# Substitutions at the Interface of a Minibinder for a Streptomyces Polyketide Cyclase

The target is a polyketide cyclase from an unclassified Streptomyces; the sequence may be one domain of it. The binder is a minibinder with two helices followed by three strands.

Target sequence: MTTDTIAPAQPRSWTFLDKESGDPLSFTCMPGCVIRHDIVDADQKKHPDDIMCWTRPNGAPRLPVDSRGFPEDVSVLSAHIEVKPLATSMADRLPHVNLEIVEDQHIVGLDPDSLAMVIDVLARQLDALRRTRADLVRLRAEHLGQLAPEGVRR

Starting binder sequence: SAKEELKRKLRELLEELNNSDDKRERRRIMRKARRLARGYARDEGVEIIGILIVELRDGDVVVYFVNDKDTIEAEAKRRRR

The two are predicted to dock like this:
């Protein structure tokens, strides 16, 4: 009987060449990794520190961020899990989150506790934005009432 | 060929990035690279998963354009420091 509990694709392993020694090195790809290691890493000369695996980003809402009157839709608050399986740093070898606050500006290397702290900060600011929206609605109504000679009808 | 043309254009932008020290100009170049990748995705009908612009251990700069069909890599020579 086939069930919906079938796990993601089996872990895959790839061999590349150490850029300095030329020796073959291998790594096992993280489950859920979206990097085509068969294309960009297999049999290539690379530093082991540069091998990376990362998941599909979870959500990538885009907002029109203005730069001197030229708004462009850019990704905000996009997050993915990364592992650098052969990095010299243990922190990089453990799964961690890279959070893109706005395009190309990241908080990197977040462990679960650090990510929870960032989430708490953002949640409080979202509540503040909701209050600002309420104030804006009220102020716009007052302003429009001051510009219109007739009374406001509903 | 569309892939190779994209890689060529991305390499040109990364070389330009390596020659710029101004943060505003560097952001403009990175946005341009992202627009090229998005245009390619639209034209080829692929879903963008992610676009990473990273500095490697040697100081070389690389773009990883990850889509639902492929990972496209373009690299420019070592950035001056």

## The binding site

The binder meets the target along two surfaces. Its helix 2 carries a row of arginines facing target acids, chiefly Glu72, Glu103 and Asp104. Its strands and their loops cover a more mixed region: Val34, Val40 and Trp54 offer nonpolar or aromatic surface, while His47, Asp49 and Asp50 form a polar edge near binder residues 56 to 58. Structures and effects on binding alike are computed with a structure prediction model, not measured. Each variant is compared with the current lead, the best design so far.

## Lys32Glu

Lys32Glu is predicted to leave affinity for the target as is, so the starting design remains the current lead. Residue 32 lies in helix 2, and neither the lysine nor the glutamate holds a lasting contact with the target. Nearby, binder Arg31 gains a salt bridge with Glu103 while Arg38 loses its own. The reversed charge probably matters little because the side chain has no partner here.

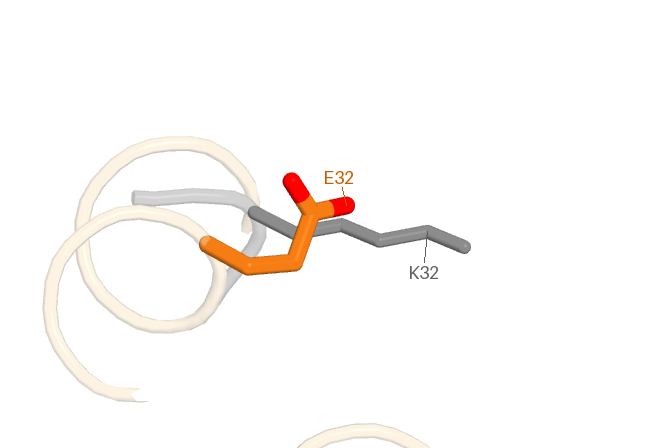
Close-up of Lys32Glu, with the old side chain in gray and the new one in orange; no target residue is close enough to be drawn in blue. Each close-up shows one of several predicted models, with close polar atoms joined by dashes; the description keeps to bonds found in a majority of the models.

## Arg27Phe and Leu56Ile

Within the binding region of the binder, Arg27Phe with Leu56Ile is predicted to disfavor binding strongly, and neither is kept. In the current lead, Arg27 of helix 2 lies against target Gln105, and Leu56 of strand 1 rests on Asp50. The variant has no reliable modelled placement, so its contacts cannot be read. Phenylalanine removes a positive charge near an acidic patch, a possible factor, but the two substitutions are not separated.

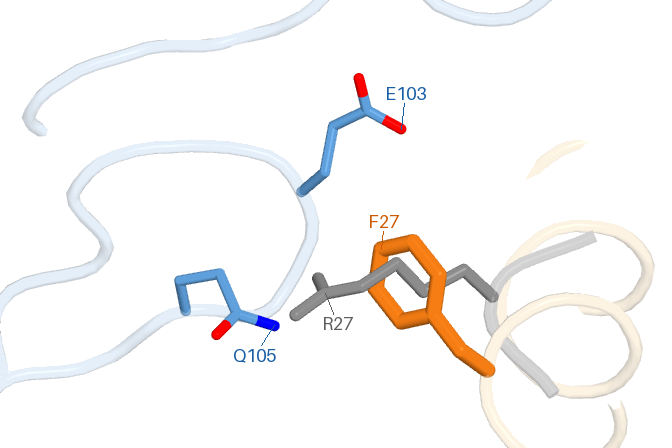
Close-up of Arg27Phe, with target residues Glu103 and Gln105.

## Asp70Val

The mutant Asp70Val is classed, by prediction, as strongly affinity-reducing, and the current lead stands. Asp70 opens strand 3 and only grazes target Arg36 and Ile39. With valine, the model finds no dependable pose. Losing a negative charge beside Arg36 may contribute, but so light a contact does not explain so large a fall.

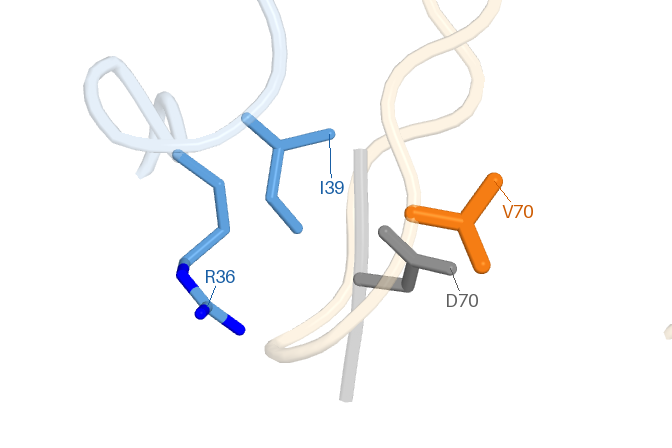
Close-up of Asp70Val, laid onto the earlier design's pose, with target residues Arg36 and Ile39.

## Arg24Glu, Leu56Met, Arg57Leu and Asp70Phe

Arg24Glu, Leu56Met, Arg57Leu and Asp70Phe together are predicted to weaken affinity for the target greatly, and none is carried forward. Arg24, in helix 2, sits near the like-charged Arg68 of the target. Leu56 touches Asp50, and Asp70 grazes Arg36 and Ile39. Arg57, in the loop after strand 1, covers His47, forms a salt bridge with Asp49 and hydrogen-bonds to Asp50 through its backbone. Leucine cannot form that salt bridge, a plausible cost, but the variant again lacks a trustworthy pose and the blame cannot be divided.

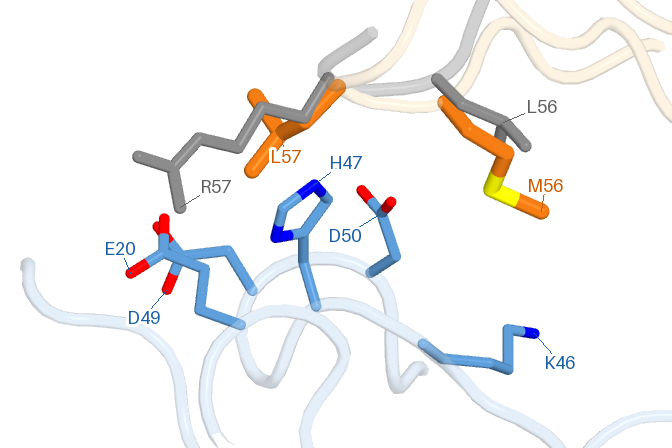
Close-up of Arg57Leu and Leu56Met, with target residues Glu20, Lys46, His47, Asp49 and Asp50.

## Arg57Lys and Val66Ile

Arg57Lys with Val66Ile, within the binding region of the binder, is predicted to have a neutral influence on binding, and the current lead is unchanged. Lys57 keeps the salt bridge with Asp49, the contact with His47 and the backbone hydrogen bond to Asp50, as expected from its matching charge. In strand 2, Val66 lies against Val34 and Trp54, whereas Ile66 makes only light contact with Val34 and Ile35. Hydrogen bonds from Lys69 and Thr71 to Arg36 also disappear.

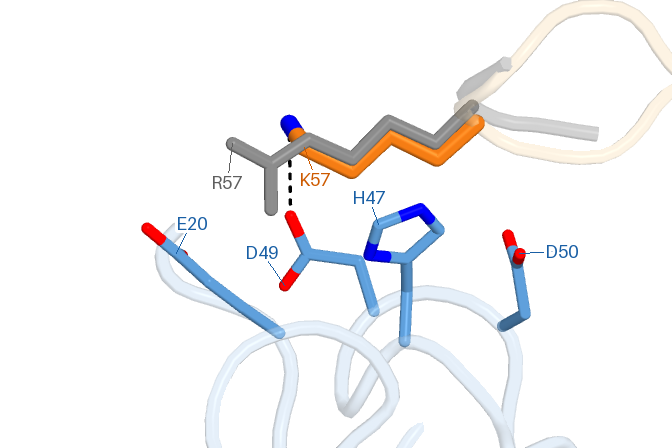
Close-up of Arg57Lys, with target residues Glu20, His47, Asp49 and Asp50.

## Leu56Asn

The mutant Leu56Asn is classed, by prediction, as affinity-enhancing, and it becomes the current lead. Near the end of strand 1, Leu56 rests on Asp50; Asn56 touches it only lightly. Elsewhere, Arg34 gains a salt bridge with Glu100 and Arg38 one with Glu72, while Tyr64 loses its contacts with Val40 and Lys46. A compact polar side chain probably suits the acidic Asp50 better than a greasy one, though the weaker direct contact does not itself show this.

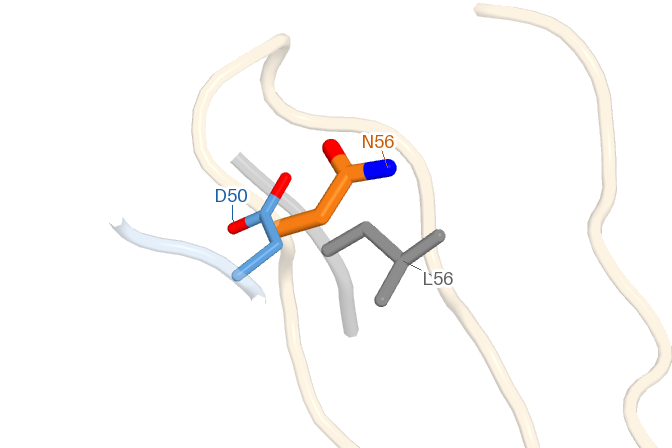
Close-up of Leu56Asn, with target residue Asp50.

## Arg34Lys, Ile49Val, Leu52Glu and Arg57His

Arg34Lys, Ile49Val, Leu52Glu and Arg57His together are predicted to leave affinity for the target as is, and the current lead is retained. In helix 2, Lys34 keeps the salt bridge with Glu100 but not the one with Asp104. In strand 1, Val49 still covers Val34 and Arg56. Glu52 stays against Trp54 but loses target Met52 and approaches the like-charged Glu82. His57 keeps His47 and Asp50, and exchanges the salt bridge with Asp49 for a hydrogen bond. Gains and losses may offset one another.

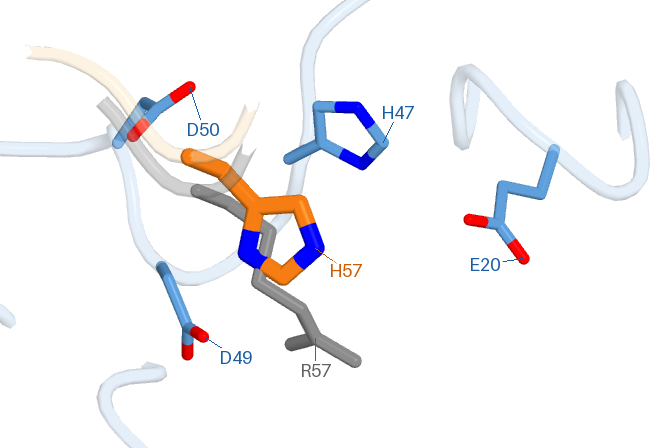
Close-up of Arg57His, with target residues Glu20, His47, Asp49 and Asp50.

## Arg35Lys and Glu73Arg

Within the binding region of the binder, Arg35Lys with Glu73Arg is predicted to disfavor binding, and neither is kept. Lys35, in helix 2, preserves the salt bridge with Glu72. In strand 3, Glu73 pairs with target Lys46; Arg73 instead leans on Val40 and faces Lys46 with like charge. That repulsion is a likely contributor, although the substitutions are not tested apart.

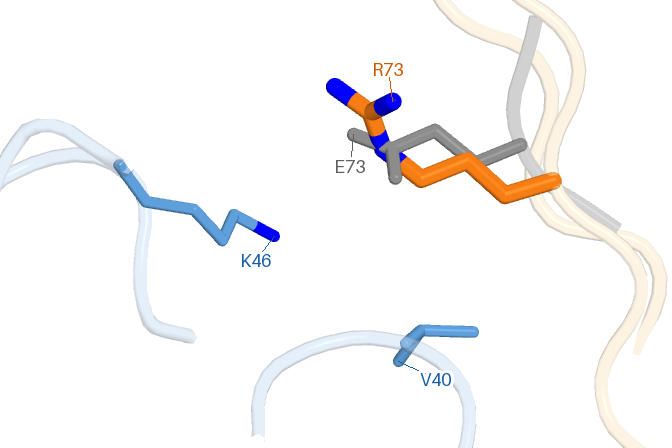
Close-up of Glu73Arg, with target residues Val40 and Lys46.

## Ala33Ile, Leu52Lys, Arg57Tyr and Glu73Met

The mutant combining Ala33Ile, Leu52Lys, Arg57Tyr and Glu73Met is classed, by prediction, as affinity-enhancing, and all four enter the current lead. Residue 33, in helix 2, has no lasting target contact before or after. Lys52 stays against Trp54 and adds a salt bridge with Glu82. Tyr57 gives up the salt bridge with Asp49 but lies against both His47 and Asp49, keeping the backbone hydrogen bond to Asp50. Met73 loses the pairing with Lys46 and only skims Val40 and Lys46. The new charge pairing at Glu82 may help, but the credit belongs to the set.

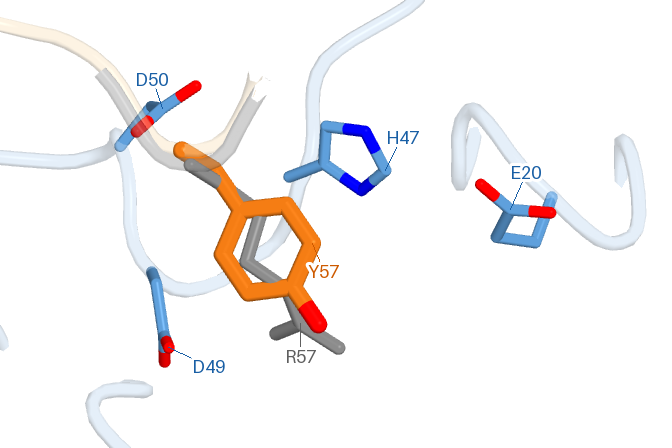
Close-up of Arg57Tyr, with target residues Glu20, His47, Asp49 and Asp50.

## Arg42Glu and Lys52Tyr

Arg42Glu with Lys52Tyr is predicted to improve affinity for the target, and the pair becomes part of the current lead. Residue 42, in helix 2, has no lasting target contact in either form. Tyr52 gives up the salt bridge with Glu82, yet it covers Trp54, Pro57 and His80 and its side chain hydrogen-bonds to the backbone of Thr55. An aromatic side chain with a polar group plausibly suits this mixed surface, although the pair is not separated.

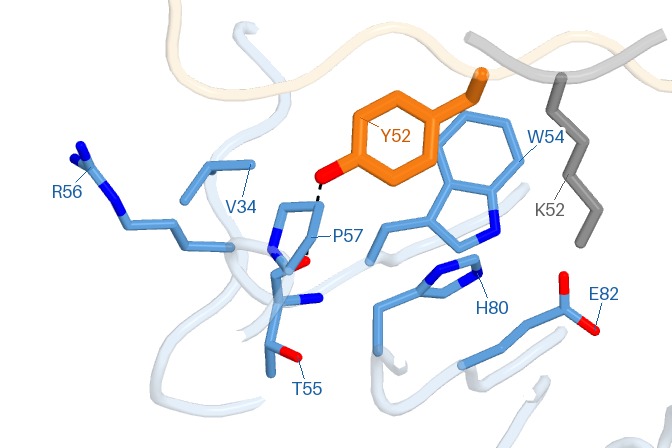
Close-up of Lys52Tyr, with target residues Val34, Trp54, Thr55, Arg56, Pro57, His80 and Glu82.

## Tyr52Met

Tyr52Met, within the binding region of the binder, is predicted to disfavor binding, so tyrosine stays in the current lead. Binder Met52 still lies against Trp54 but loses Pro57, His80 and the hydrogen bond to Thr55. Methionine is nonpolar and has no ring, which probably makes it a poorer match for this surface.

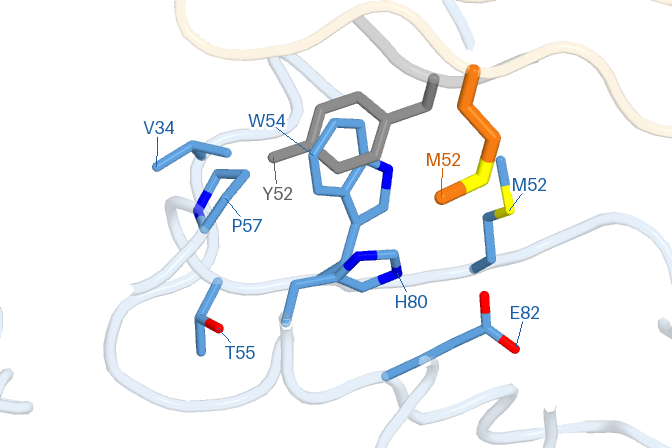
Close-up of Tyr52Met, with target residues Val34, Met52, Trp54, Thr55, Pro57, His80 and Glu82.

## Tyr52Gln

The mutant Tyr52Gln is classed, by prediction, as affinity-reducing, and the current lead stands. Gln52 makes only glancing contacts, with Trp54, His80, Glu82, Asn98 and His106, and the hydrogen bond to Thr55 is gone. Glutamine is polar but lacks an aromatic ring, so polarity alone seems insufficient beside Trp54.

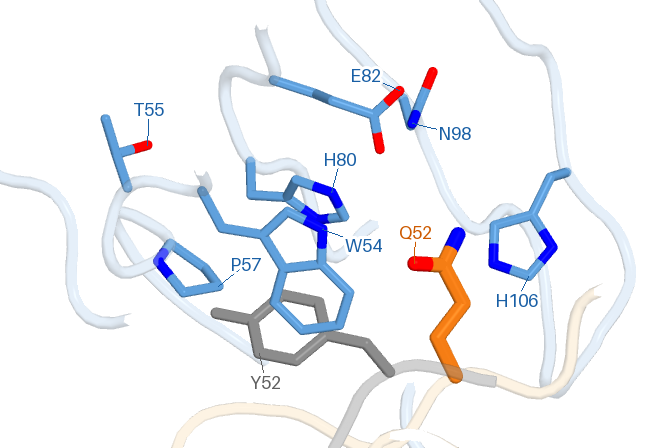
Close-up of Tyr52Gln, with target residues Trp54, Thr55, Pro57, His80, Glu82, Asn98 and His106.

## Lys3Arg and Arg34Lys

Lys3Arg with Arg34Lys is predicted to leave affinity for the target as is, and neither is carried forward. Residue 3, in helix 1, goes from no lasting contact to a light touch on Ile39. In helix 2, Arg34 pairs with Asp104, whereas Lys34 pairs with Glu100. Either positive side chain can evidently find an acid here, which fits the neutral result.

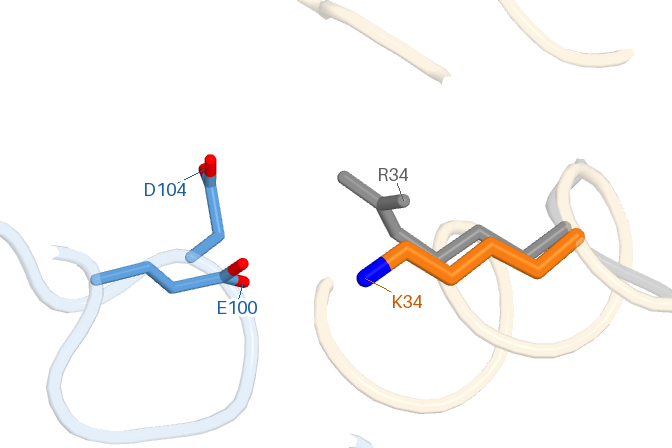
Close-up of Arg34Lys, with target residues Glu100 and Asp104.

## Arg34Gln and Arg35Trp

Within the binding region of the binder, Arg34Gln with Arg35Trp is predicted to have a neutral influence on binding, and the current lead is unchanged. Gln34 loses the salt bridge with Asp104. Trp35 replaces the salt bridge with Glu72 by a hydrogen bond and close packing. Tyr52 also loses Pro57 and Thr55, while Arg27 gains a salt bridge with Glu103. Neighboring arginines may cushion the lost charges.

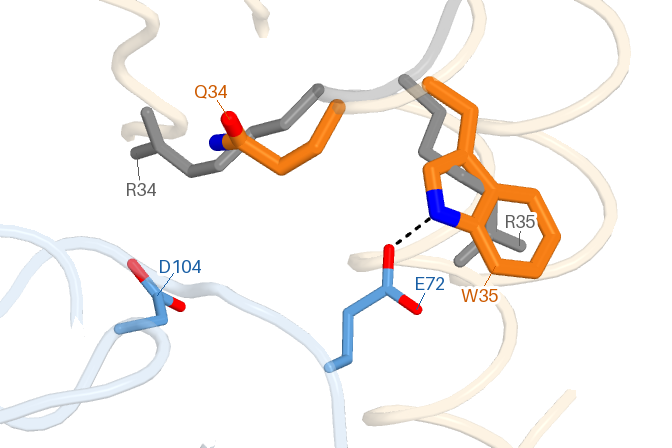
Close-up of Arg35Trp and Arg34Gln, with target residues Glu72 and Asp104.

## Tyr52Asp and Thr71Met

The mutant combining Tyr52Asp and Thr71Met is classed, by prediction, as affinity-reducing, and neither substitution is kept. Asp52 only brushes Trp54 and His106. In strand 3, Met71 still covers Arg36 and Val40 and adds Ile35, but loses the side-chain hydrogen bond to the backbone of Arg36. A small charged group is probably a poor substitute for an aromatic ring at Trp54, though Thr71Met may share the cost.

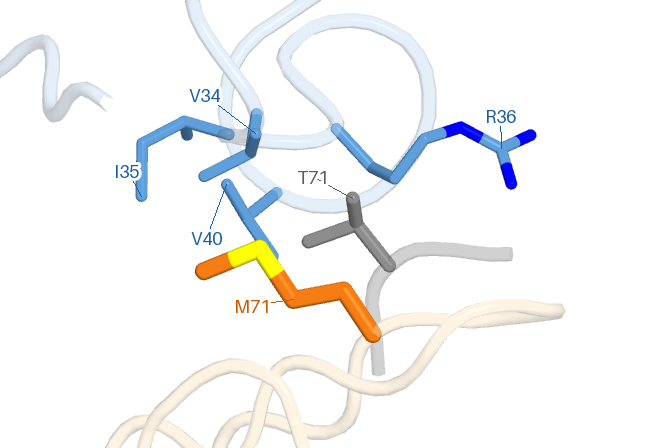
Close-up of Thr71Met, with target residues Val34, Ile35, Arg36 and Val40.

## Arg27Asn, Arg34Ala, Glu55Gln and Asp70Pro

Arg27Asn, Arg34Ala, Glu55Gln and Asp70Pro together are predicted to weaken affinity for the target greatly, and the current lead is retained. Arg27 lies against Glu103, Arg34 pairs with Asp104, Glu55 of strand 1 grazes target Met52, and Asp70 grazes Arg36 and Ile39. No dependable complex is modelled for the variant. Removing two positive charges near target acids may contribute, but no single substitution can be blamed.

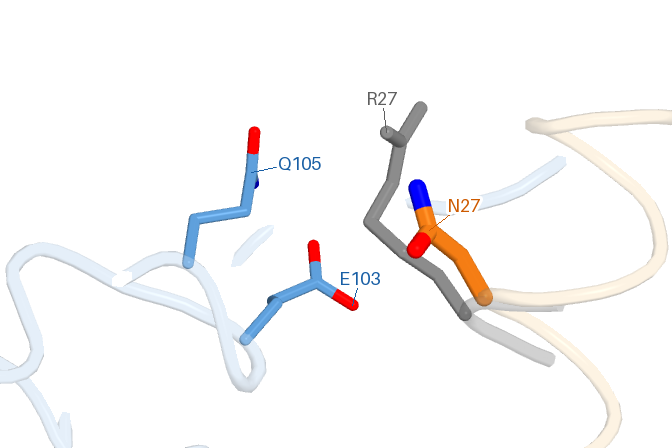
Close-up of Arg27Asn, laid onto the earlier design's pose, with target residues Glu103 and Gln105.

## Asn56Arg

Asn56Arg, within the binding region of the binder, is predicted to disfavor binding, and asparagine remains. Arg56 lies more fully against Asp50 than Asn56 does, but forms no salt bridge with it. Meanwhile, Arg31 loses its contact with Glu72 and its salt bridge with Glu103. The larger side chain may fit this spot less well; opposite charge alone is evidently not enough.

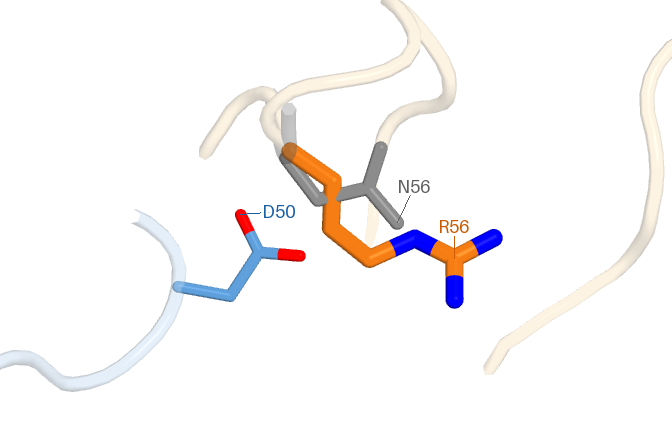
Close-up of Asn56Arg, with target residue Asp50.

## The overall best design

The best design is the lead established by Arg42Glu and Lys52Tyr. It differs from the start by Ala33Ile, Arg42Glu, Leu52Tyr, Leu56Asn, Arg57Tyr and Glu73Met, and its predicted binding is far better.

Final binder sequence: SAKEELKRKLRELLEELNNSDDKRERRRIMRKIRRLARGYAEDEGVEIIGIYIVENYDGDVVVYFVNDKDTIMAEAKRRRR

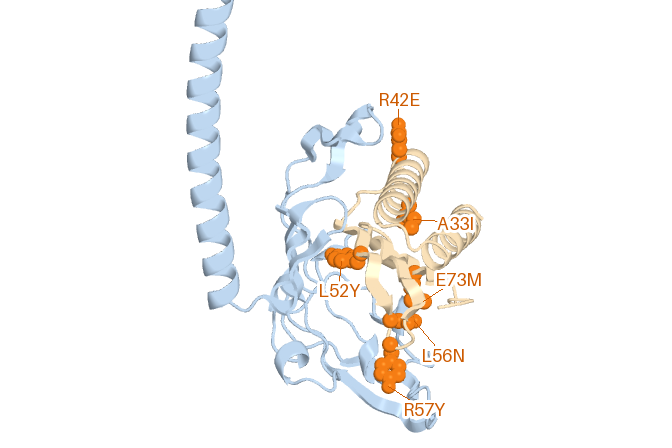
The whole final complex, with the target in pale blue, the binder in pale orange, and the side chains that differ from the start as orange spheres.

## What this target wants from a binder

At position 52, the predictions favor tyrosine, which covers target Trp54, Pro57 and His80 and hydrogen-bonds to Thr55. Methionine and glutamine are each predicted to be worse on their own, and aspartate is worse alongside Thr71Met.

At position 56, beside Asp50, they favor asparagine over leucine and over arginine. A compact polar side chain is the safer choice; added bulk or positive charge is not a proven gain.

Position 57 is more forgiving. Arginine, lysine, histidine and tyrosine all keep contact with His47 and the backbone hydrogen bond to Asp50. Tyrosine belongs to the best design, but its own contribution is not isolated.

Along helix 2, positive side chains suit the acids Glu72, Glu100, Glu103 and Asp104. Arg31 bridges Glu72 and Glu103 in the final model. Positions 34 and 35 tolerate some change, since lysine at 34, or glutamine at 34 with tryptophan at 35, appears in variants predicted to be neutral. Replacing Arg27 occurs only in combinations that fare far worse, so keeping it is prudent.

In strand 3, Asp70 is best left alone: valine by itself is predicted to be severely harmful, for reasons the contacts do not fully explain. At position 73, a positive charge facing Lys46 is best avoided, while methionine is acceptable within the best design. Thr71, which reaches the backbone of Arg36, also merits keeping, though its replacement is tested only alongside Tyr52Asp.